# Nanobody design against an anti-sigma factor antagonist

The target was an anti-sigma factor antagonist from Promicromonosporaceae.

Target sequence: MDHDSSSDPGPNSGIASRTTEEATVLTLWGEVDAALREAASDAMAALAGRGTAHPIVLDTRDVTFIDSSGVAFILQVYMLGQETGTSVSLYQPSEAVAEVLEMVGMGGRIPLAEAEPAGRAG

Starting nanobody, numbered sequentially rather than by an antibody scheme: QLQLVESGGGLVQAGGSLRLSCTASGRVAAMGWFRQGPGKEREFVARILWTSGITYYADSVKGRFTISRDNAKNTLYLQMNSLKSEDTAVYYCAAKEKLTPGSFYNFDSWGKGTRVTVSS

Structure prediction before any mutation:
């Protein structure tokens, strides 16, 4: 059976942003590495354009692999929150994400979100 | 070589509770519990990242077992509540001394195990 990757429901890996009434949600999935540089840049631009009105939630539960490029993106989001007074939290980080954050000295530094972000069933 | 010493195993009736402990002889980055039941392969039970305290559980134990650690005592715990006969196994403590990318399941050191028997 032939599969056209352009007709799949979405790419195997990615970074996407969405805005809800309660938060700006960044969803990361698959292999988060340098191949996602443009997606990461787009997400940062979207955050900067929003200002500080909404908390930022990083939904990383579907990340299967993450390298230094992916960690740098998460840290950029965290630093933006620190600089603008906007809260940043992690929703159900995958083992890959949690392990890497622990490795780089960020263990326990980004608080966990308790509730599933609006607009995603889980 | 990192030494891991488990304790707390024993015989308990179904519905009962036990608390397992595991003391590590040196620094750890992550620790966990695995178990091997009669005629079964060793399976993951729970793990914890040492600094952040973030925990992960197998579906079969979620809600009944709680993994925790005491940094000052360098000791890992597993609180097991609502025990079932299916929980009968040798429980092994495992540790990872240093995290490497993408190898969270590859524990470097293992204890000798402590036996838990749940009678009906």
């Amino acid at each position: 059976m032939d599969h056209d990757s352009s007709s799949d429901p979405g790419p195997n890996s990615g970074i996407a942003s969405r805005t809800t009434e309660e938060a700006t949600v960044l969803t990361l999935w698959g292999e988060v590495d340098a191949a996602l540089r443009e997606a990461a840049s787009d997400a940062m631009a979207a955050l900067a354009g929003r200002g500080t009105a909404h908390p930022i939630v990083l939904d990383t539960r579907d990340v299967t692999f993450i390298d230094s490029s992916g960690v740098a993106f998460i840290l950029q989001v965290y630093m933006l929150g620190q600089e603008t007074g906007t809260s940043v939290s992690l929703y159900q980080p995958s083992e890959a994400v949690a392990e890497v954050l622990e490795m780089v000295g960020m263990g326990g530094r980004i608080p966990l979100a308790e509730a599933e972000p609006a607009g995603r069933a889980g | 070589q990192l030494q891991l010493v488990e304790s707390g195993g024993g015989l308990v009736q179904a519905g009962g509770s036990l608390r397992l402990s595991c003391t590590a002889s040196g620094r750890v980055a992550a620790m966990g519990w695995f178990r091997q039941g009669p005629g079964k392969e060793r399976e993951f039970v729970a793990r914890i990242l040492w600094t952040s305290g973030i925990t992960y559980y197998a579906d079969s134990v979620k809600g009944r077992f709680t993994i925790s650690r005491d940094n000052a005592k360098n000791t890992l715990y597993l609180q097991m509540n609502s025990l079932k006969s299916e929980d009968t196994a040798v429980y092994y403590c495992a540790a990872k001394e240093k995290l490497t990318p993408g190898s969270f399941y590859n524990f470097d050191s293992w204890g000798k195990g402590t036996r838990v028997t749940v009678s009906s």

All structures and outcomes described here were computed predictions, and none was confirmed by experiment.

1. In the starting nanobody, which was the first template, leucine 49 was changed to lysine and serine 103 to aspartate. Leu49 had rested against the target's Ala98, Glu99 and Glu102, while Ser103 only grazed Glu99. The variant scored below the template and was dropped. It could not be placed reliably on the target, so neither change could be singled out, though lost leucine packing was a plausible cause.

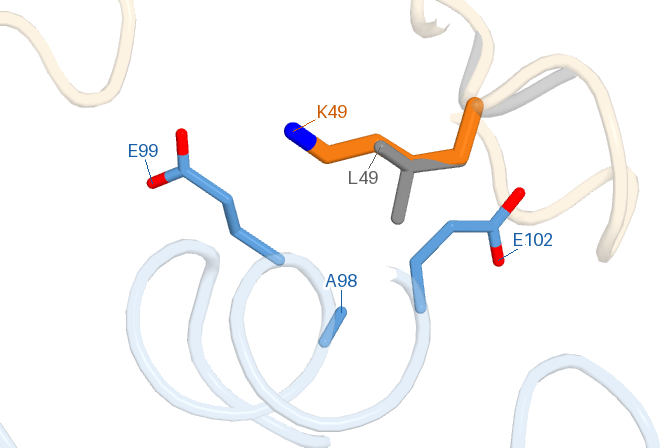
Leucine 49 to lysine, overlaid on the template's pose, with the old side chain in gray, the new one in orange and target residues Ala98, Glu99 and Glu102 in blue. The close-ups each come from a single predicted structure, whose polar contacts are dashed; the text counts only contacts that most of the models share.

2. Arginine 47 was changed to tyrosine and leucine 99 to arginine. Arg47 had formed a salt bridge with target Glu95, and the binder's Leu99 had lain against target Glu99, Glu102 and Met103. The calculation disfavored the pair, and the template was kept. No dependable binding mode emerged, perhaps because a charge pair and a nonpolar contact were removed together.

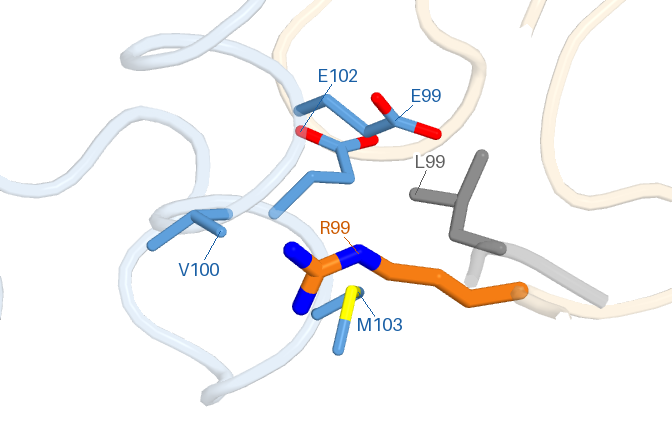
Leucine 99 to arginine, overlaid on the template's pose beside target Glu99, Val100, Glu102 and Met103.

3. Serine 103, at the fringe of the interface near target Glu99, was changed to glutamate. The variant scored about level with the template, which stayed in place. Glu103 made no lasting contact, which probably explained why an extra negative charge was tolerated near an acidic surface.

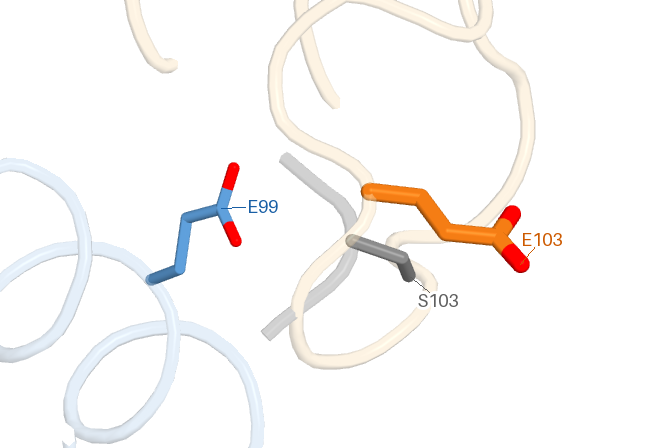
Serine 103 to glutamate, shown with target Glu99.

4. Tyrosine 105, which had leaned on target Glu95, was changed to arginine. This design was predicted to bind more tightly and became the template. Arg105 formed a salt bridge with Glu95, joining the binder's Arg47 at that helical residue. Pairing opposite charges apparently outweighed the loss of a contact between binder Leu49 and target Glu102.

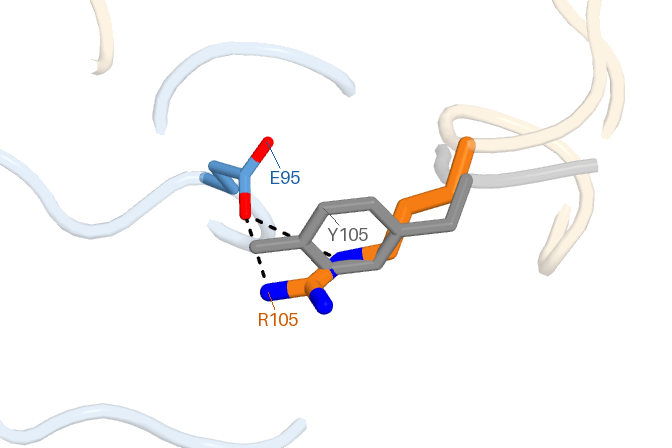
Tyrosine 105 to arginine, shown with target Glu95.

5. Serine 52 was changed to histidine and phenylalanine 104 to leucine. Ser52 had hydrogen-bonded to target Glu102 through both backbone and side chain, and touched target Gly107. Phe104 had covered target Glu95 and Glu99, its backbone bonding to the latter. The variant scored far below the template and was discarded. Its placement was uncertain. Histidine may have been too bulky for the serine's site, but the loss of the phenyl ring could also have mattered.

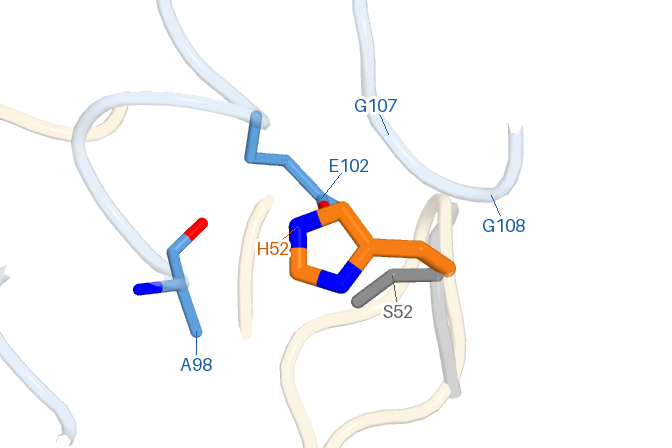
Serine 52 to histidine, overlaid on the template's pose near target Ala98, Glu102, Gly107 and Gly108.

6. This step changed leucine 49 to methionine and tyrosine 56 to methionine. Leu49 had touched target Ala98, while Tyr56 had hydrogen-bonded to the backbone of target Pro93 and Ser94 and rested on Ser94 and Glu95. The calculation strongly disfavored the result, and the template stood. No trustworthy complex was predicted. Methionine lacks the tyrosine hydroxyl, so the bonds to the target loop were a likely loss.

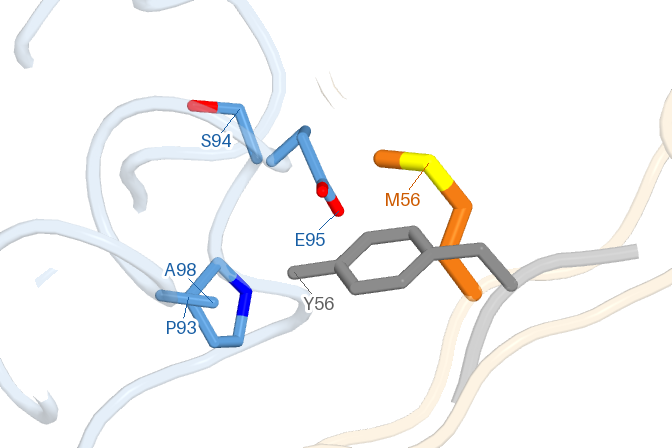
Tyrosine 56 to methionine, with target Pro93, Ser94, Glu95 and Ala98.

7. Threonine 51 was changed to isoleucine and phenylalanine 104 to tyrosine. Thr51 had touched target Glu102 and Gly107, bonding to Glu102 through backbone and hydroxyl, and Phe104 had lain over target Glu95 and Glu99. The design scored above the template and replaced it. Ile51 kept the packing and backbone bond, suggesting that the hydroxyl was dispensable, while Tyr104 additionally reached target Ala96. Elsewhere, binder Arg47 gained a salt bridge to target Glu99, and Leu49 and Tyr56 regained target Glu102 and Ala98, respectively. A closer overall fit seemed responsible, but neither change was tested alone.

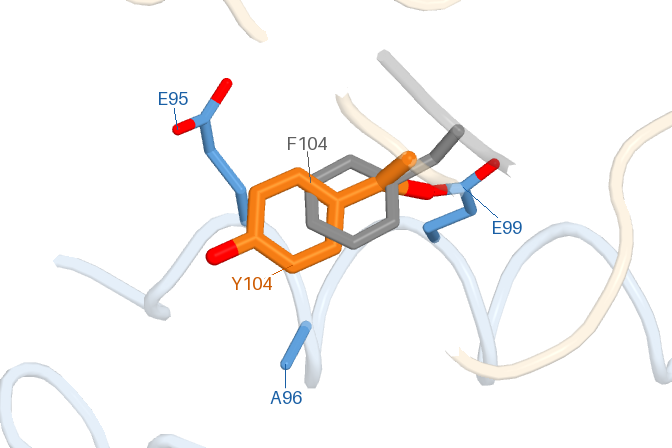
Phenylalanine 104 to tyrosine, with target Glu95, Ala96 and Glu99.

8. Leucine 49 was changed to valine and serine 52 to glycine. The leucine had contacted target Ala98 and Glu102, and the serine had bonded to Glu102 beside target Gly107. The variant was predicted to bind much more weakly and was not kept. It had no well-defined position on the target. Both side chains were shortened, which probably cost packing as well as the serine's side-chain hydrogen bond.

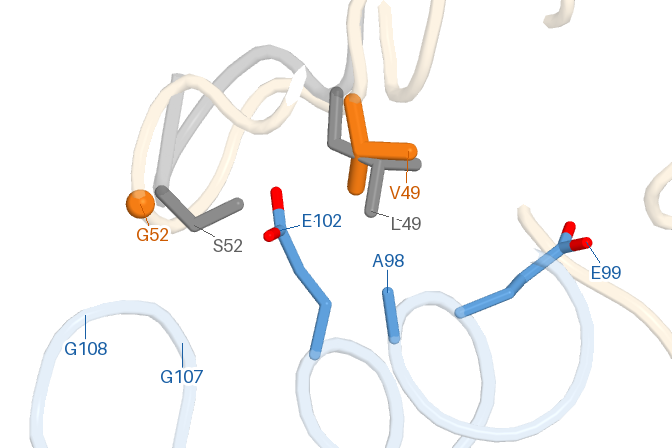
Leucine 49 to valine and serine 52 to glycine, overlaid on the template's pose near target Ala98, Glu99, Glu102 and Gly107.

9. Arginine 47 was changed to lysine and serine 52 to leucine. Arg47 had bridged target Glu95 and Glu99, while Ser52 had held target Glu102. The pair scored far below the template, which was retained. The prediction did not settle on a reliable complex. Lysine kept the charge but may have spanned the glutamates less well, and leucine brought bulk without a hydroxyl.

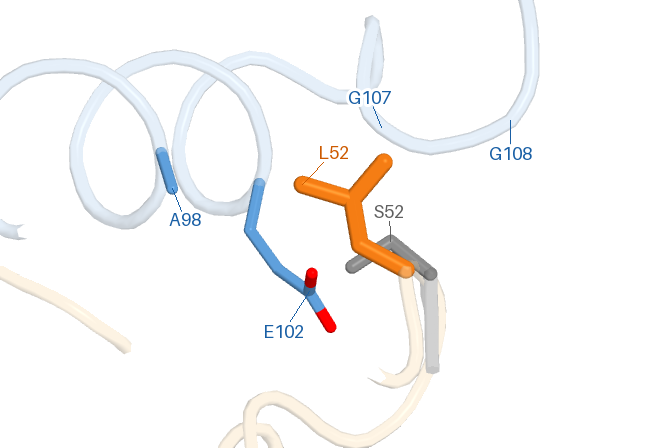
Serine 52 to leucine, with target Ala98, Glu102, Gly107 and Gly108.

10. Leucine 49 was changed to alanine and tyrosine 56 to glycine. Leu49 had met target Ala98 and Glu102. Tyr56 had bonded to the target backbone at Pro93 and Ser94 and lain along Ser94, Glu95 and Ala98. The variant was heavily disfavored by the calculation and set aside. Its contacts could not be assigned with confidence, but stripping away two large side chains presumably left too little to grip this patch.

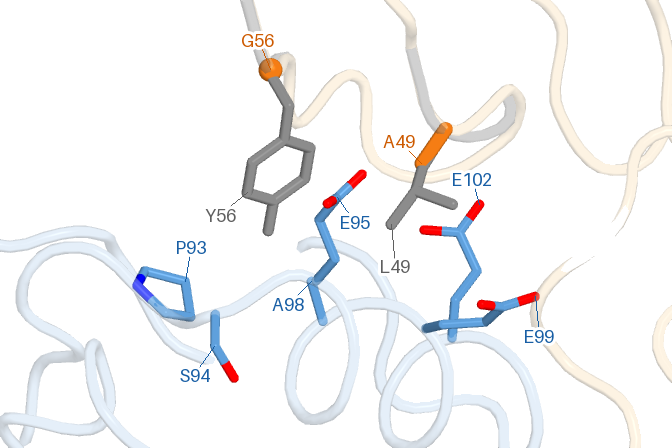
Tyrosine 56 to glycine and leucine 49 to alanine, overlaid on the template's pose near target Pro93, Ser94, Ala98 and Glu102.

11. Isoleucine 54, which had nestled against target Ala98 and Leu112, was changed to phenylalanine. The variant was predicted to bind more weakly, so isoleucine stayed. Phe54 touched target Pro93 and Ala98 but not Leu112, and the binder's Tyr56 lost its hydrogen bond to target Ser94 and its contact with Ala98. The larger ring seemed to disturb its neighbor, suggesting that shape mattered here as well as hydrophobicity.

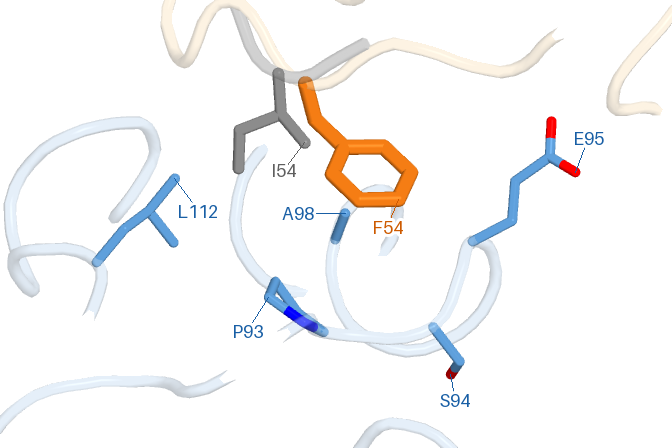
Isoleucine 54 to phenylalanine, with target Pro93, Ser94, Ala98 and Leu112.

12. Threonine 100 was changed to valine and proline 101 to glutamine. Thr100 had only brushed target Glu99 and Met103, whereas Pro101 had sat against Met103. The calculation favored this design, and it became the template. The new valine remained peripheral, but Gln101 reached the target's Phe65 and Val100 and hydrogen-bonded to the backbone of target Ile66. Its long, polar side chain offered a likely explanation by engaging another target loop, although valine may have contributed.

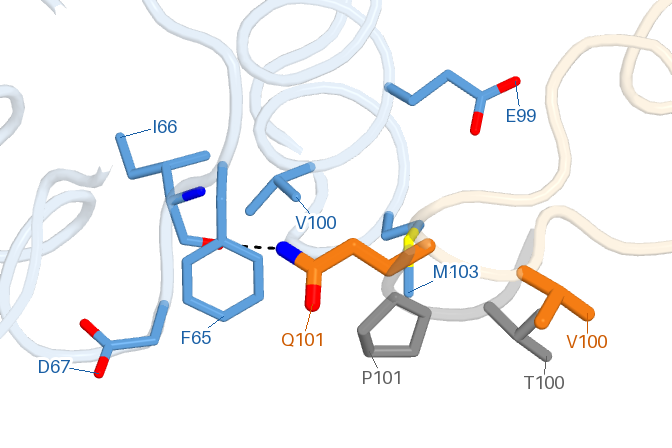
Proline 101 to glutamine and threonine 100 to valine, with target Phe65, Ile66, Glu99, Val100 and Met103.

13. The binder's valine 100 was changed to glycine and its glutamine 101 to proline. The valine had skimmed target Glu99, and the glutamine had engaged target Phe65, Ile66 and Val100. The variant scored below the template and was dropped. Pro101 returned to target Met103 and Gly100 made only glancing contact. A new salt bridge from binder Lys96 to target Glu99 apparently did not make up for losing the loop contacts or for the added flexibility of glycine.

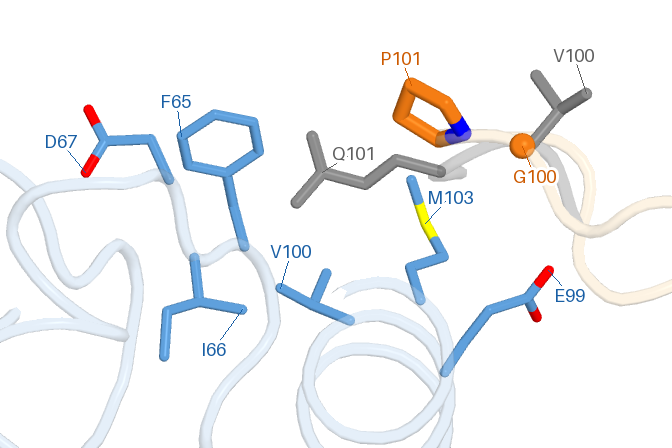
Glutamine 101 to proline and valine 100 to glycine, with target Phe65, Ile66, Glu99, Val100 and Met103.

14. Threonine 55 was changed to alanine and serine 103 to glutamine. Neither old residue had been in steady contact with the target. The design scored above the template, and both changes were carried forward. The new residues made no steady contact either, so the contacts did not explain the gain.

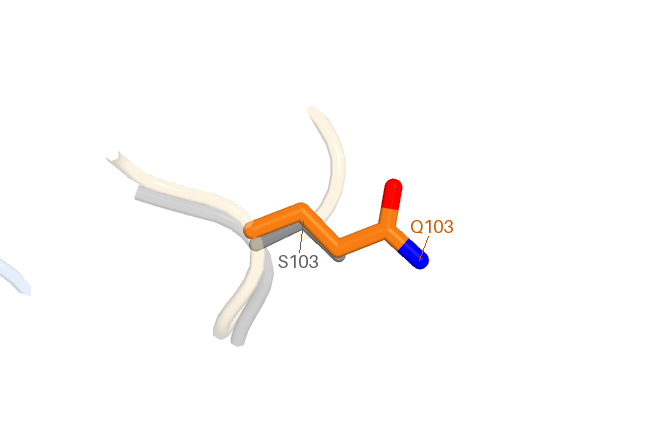
Serine 103 to glutamine, with no target residue near enough to be drawn.

15. Leucine 49 was changed to lysine and serine 52 to tyrosine. Leu49 had lain across target Ala98, Glu99 and Glu102, and Ser52 had bonded to Glu102 next to target Gly107. Much weaker binding was predicted, and the template was kept. No credible binding arrangement was found. The drop was larger than in step 1, which also introduced Lys49, hinting that tyrosine fitted poorly, though the templates differed.

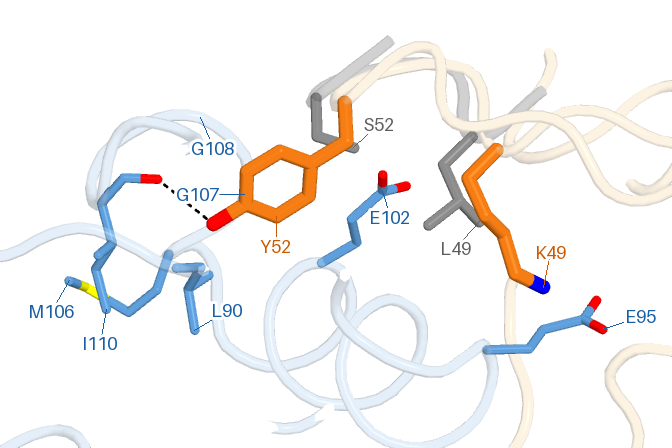
Serine 52 to tyrosine and leucine 49 to lysine, with target residues including Glu95, Glu102, Met106 and Gly107.

16. Glutamine 101 was changed to proline and arginine 105 to aspartate. Gln101 had contacted target Phe65, Ile66 and Val100, and Arg105 had paired with target Glu95. The variant scored far below the template and was discarded. Pro101 touched only target Met103, and Asp105 had no stable partner, although binder Lys96 again paired with target Glu99. Replacing a positive charge with a negative one near Glu95 probably compounded the loss of the loop contacts.

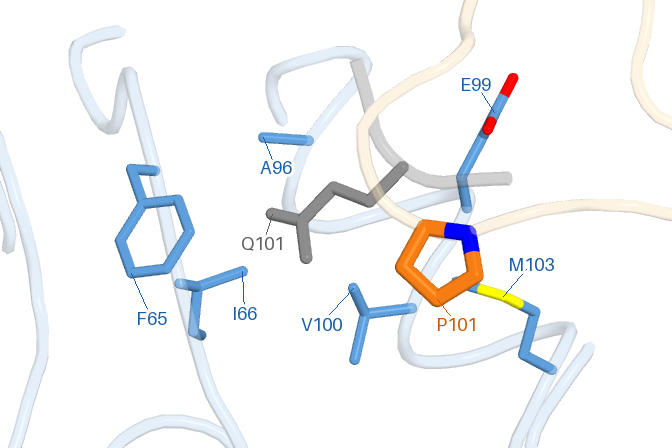
Glutamine 101 to proline, with target Phe65, Ile66, Val100 and Met103.

17. Arginine 47 was changed to glutamate and leucine 99 to lysine. Arg47 had paired with target Glu95 and Glu99, and Leu99 had pressed on target Glu99, Glu102 and Met103. The calculation strongly disfavored the variant, leaving the template unchanged. Glu47 faced the like charges of Glu95 and Glu99, and Lys99 made no lasting contact. The binder shifted: its Lys96 bridged those glutamates, but Ile54 left target Ala98 and Gln101 left target Phe65 and Ile66. Repulsion and lost packing were both likely causes.

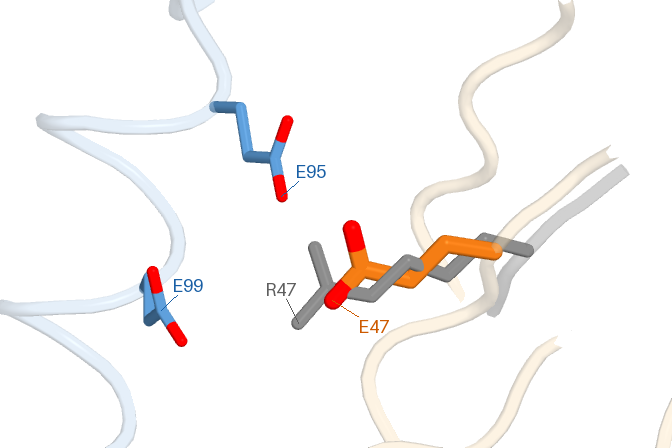
Arginine 47 to glutamate, with target Glu95 and Glu99.

The best design was the template from step 14, which combined the changes of steps 4, 7, 12 and 14: Ile51, Ala55, Val100, Gln101, Gln103, Tyr104 and Arg105. It scored far above the starting nanobody, and its interface was predicted with confidence.

Final sequence: QLQLVESGGGLVQAGGSLRLSCTASGRVAAMGWFRQGPGKEREFVARILWISGIAYYADSVKGRFTISRDNAKNTLYLQMNSLKSEDTAVYYCAAKEKLVQGQYRNFDSWGKGTRVTVSS

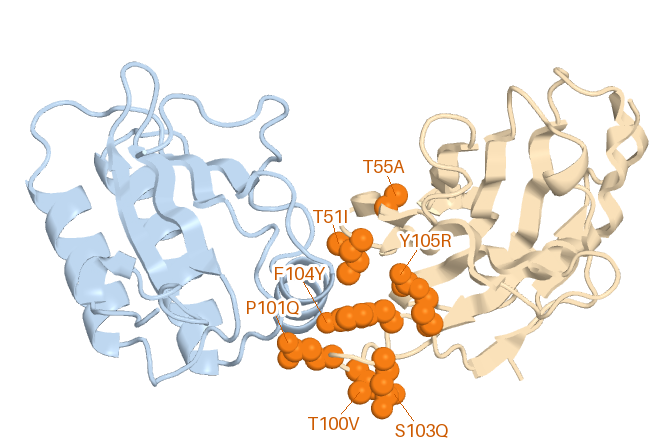
The final complex, with the target in pale blue, the binder in pale orange and side chains that differ from the start as orange spheres.

Overall, the predictions favored a binder that met the target's acidic helix with well-placed positive charge, hydrogen bonds and aliphatic packing. Arginines at binder positions 47 and 105 paired with target Glu95, and Arg47 also with Glu99. Target Glu102 was held by the backbone of binder residues 50 to 52 and the small hydroxyl side chain of Ser52. The binder's Leu49, Ile51, Ile54 and Leu99 supplied packing, while its Tyr56, Tyr104 and Gln101 combined packing with hydrogen bonds to the target backbone. Binder position 103 tolerated different polar residues.

The calculation disfavored an aromatic ring at binder position 54, as well as variants with acidic residues at 47 or 105, basic residues at 49 or 99, or a return to proline at 101. Every variant that replaced Arg47, Leu49, Ser52, Tyr56 or Leu99 scored lower, so these appeared best preserved, although each was only ever changed alongside another residue.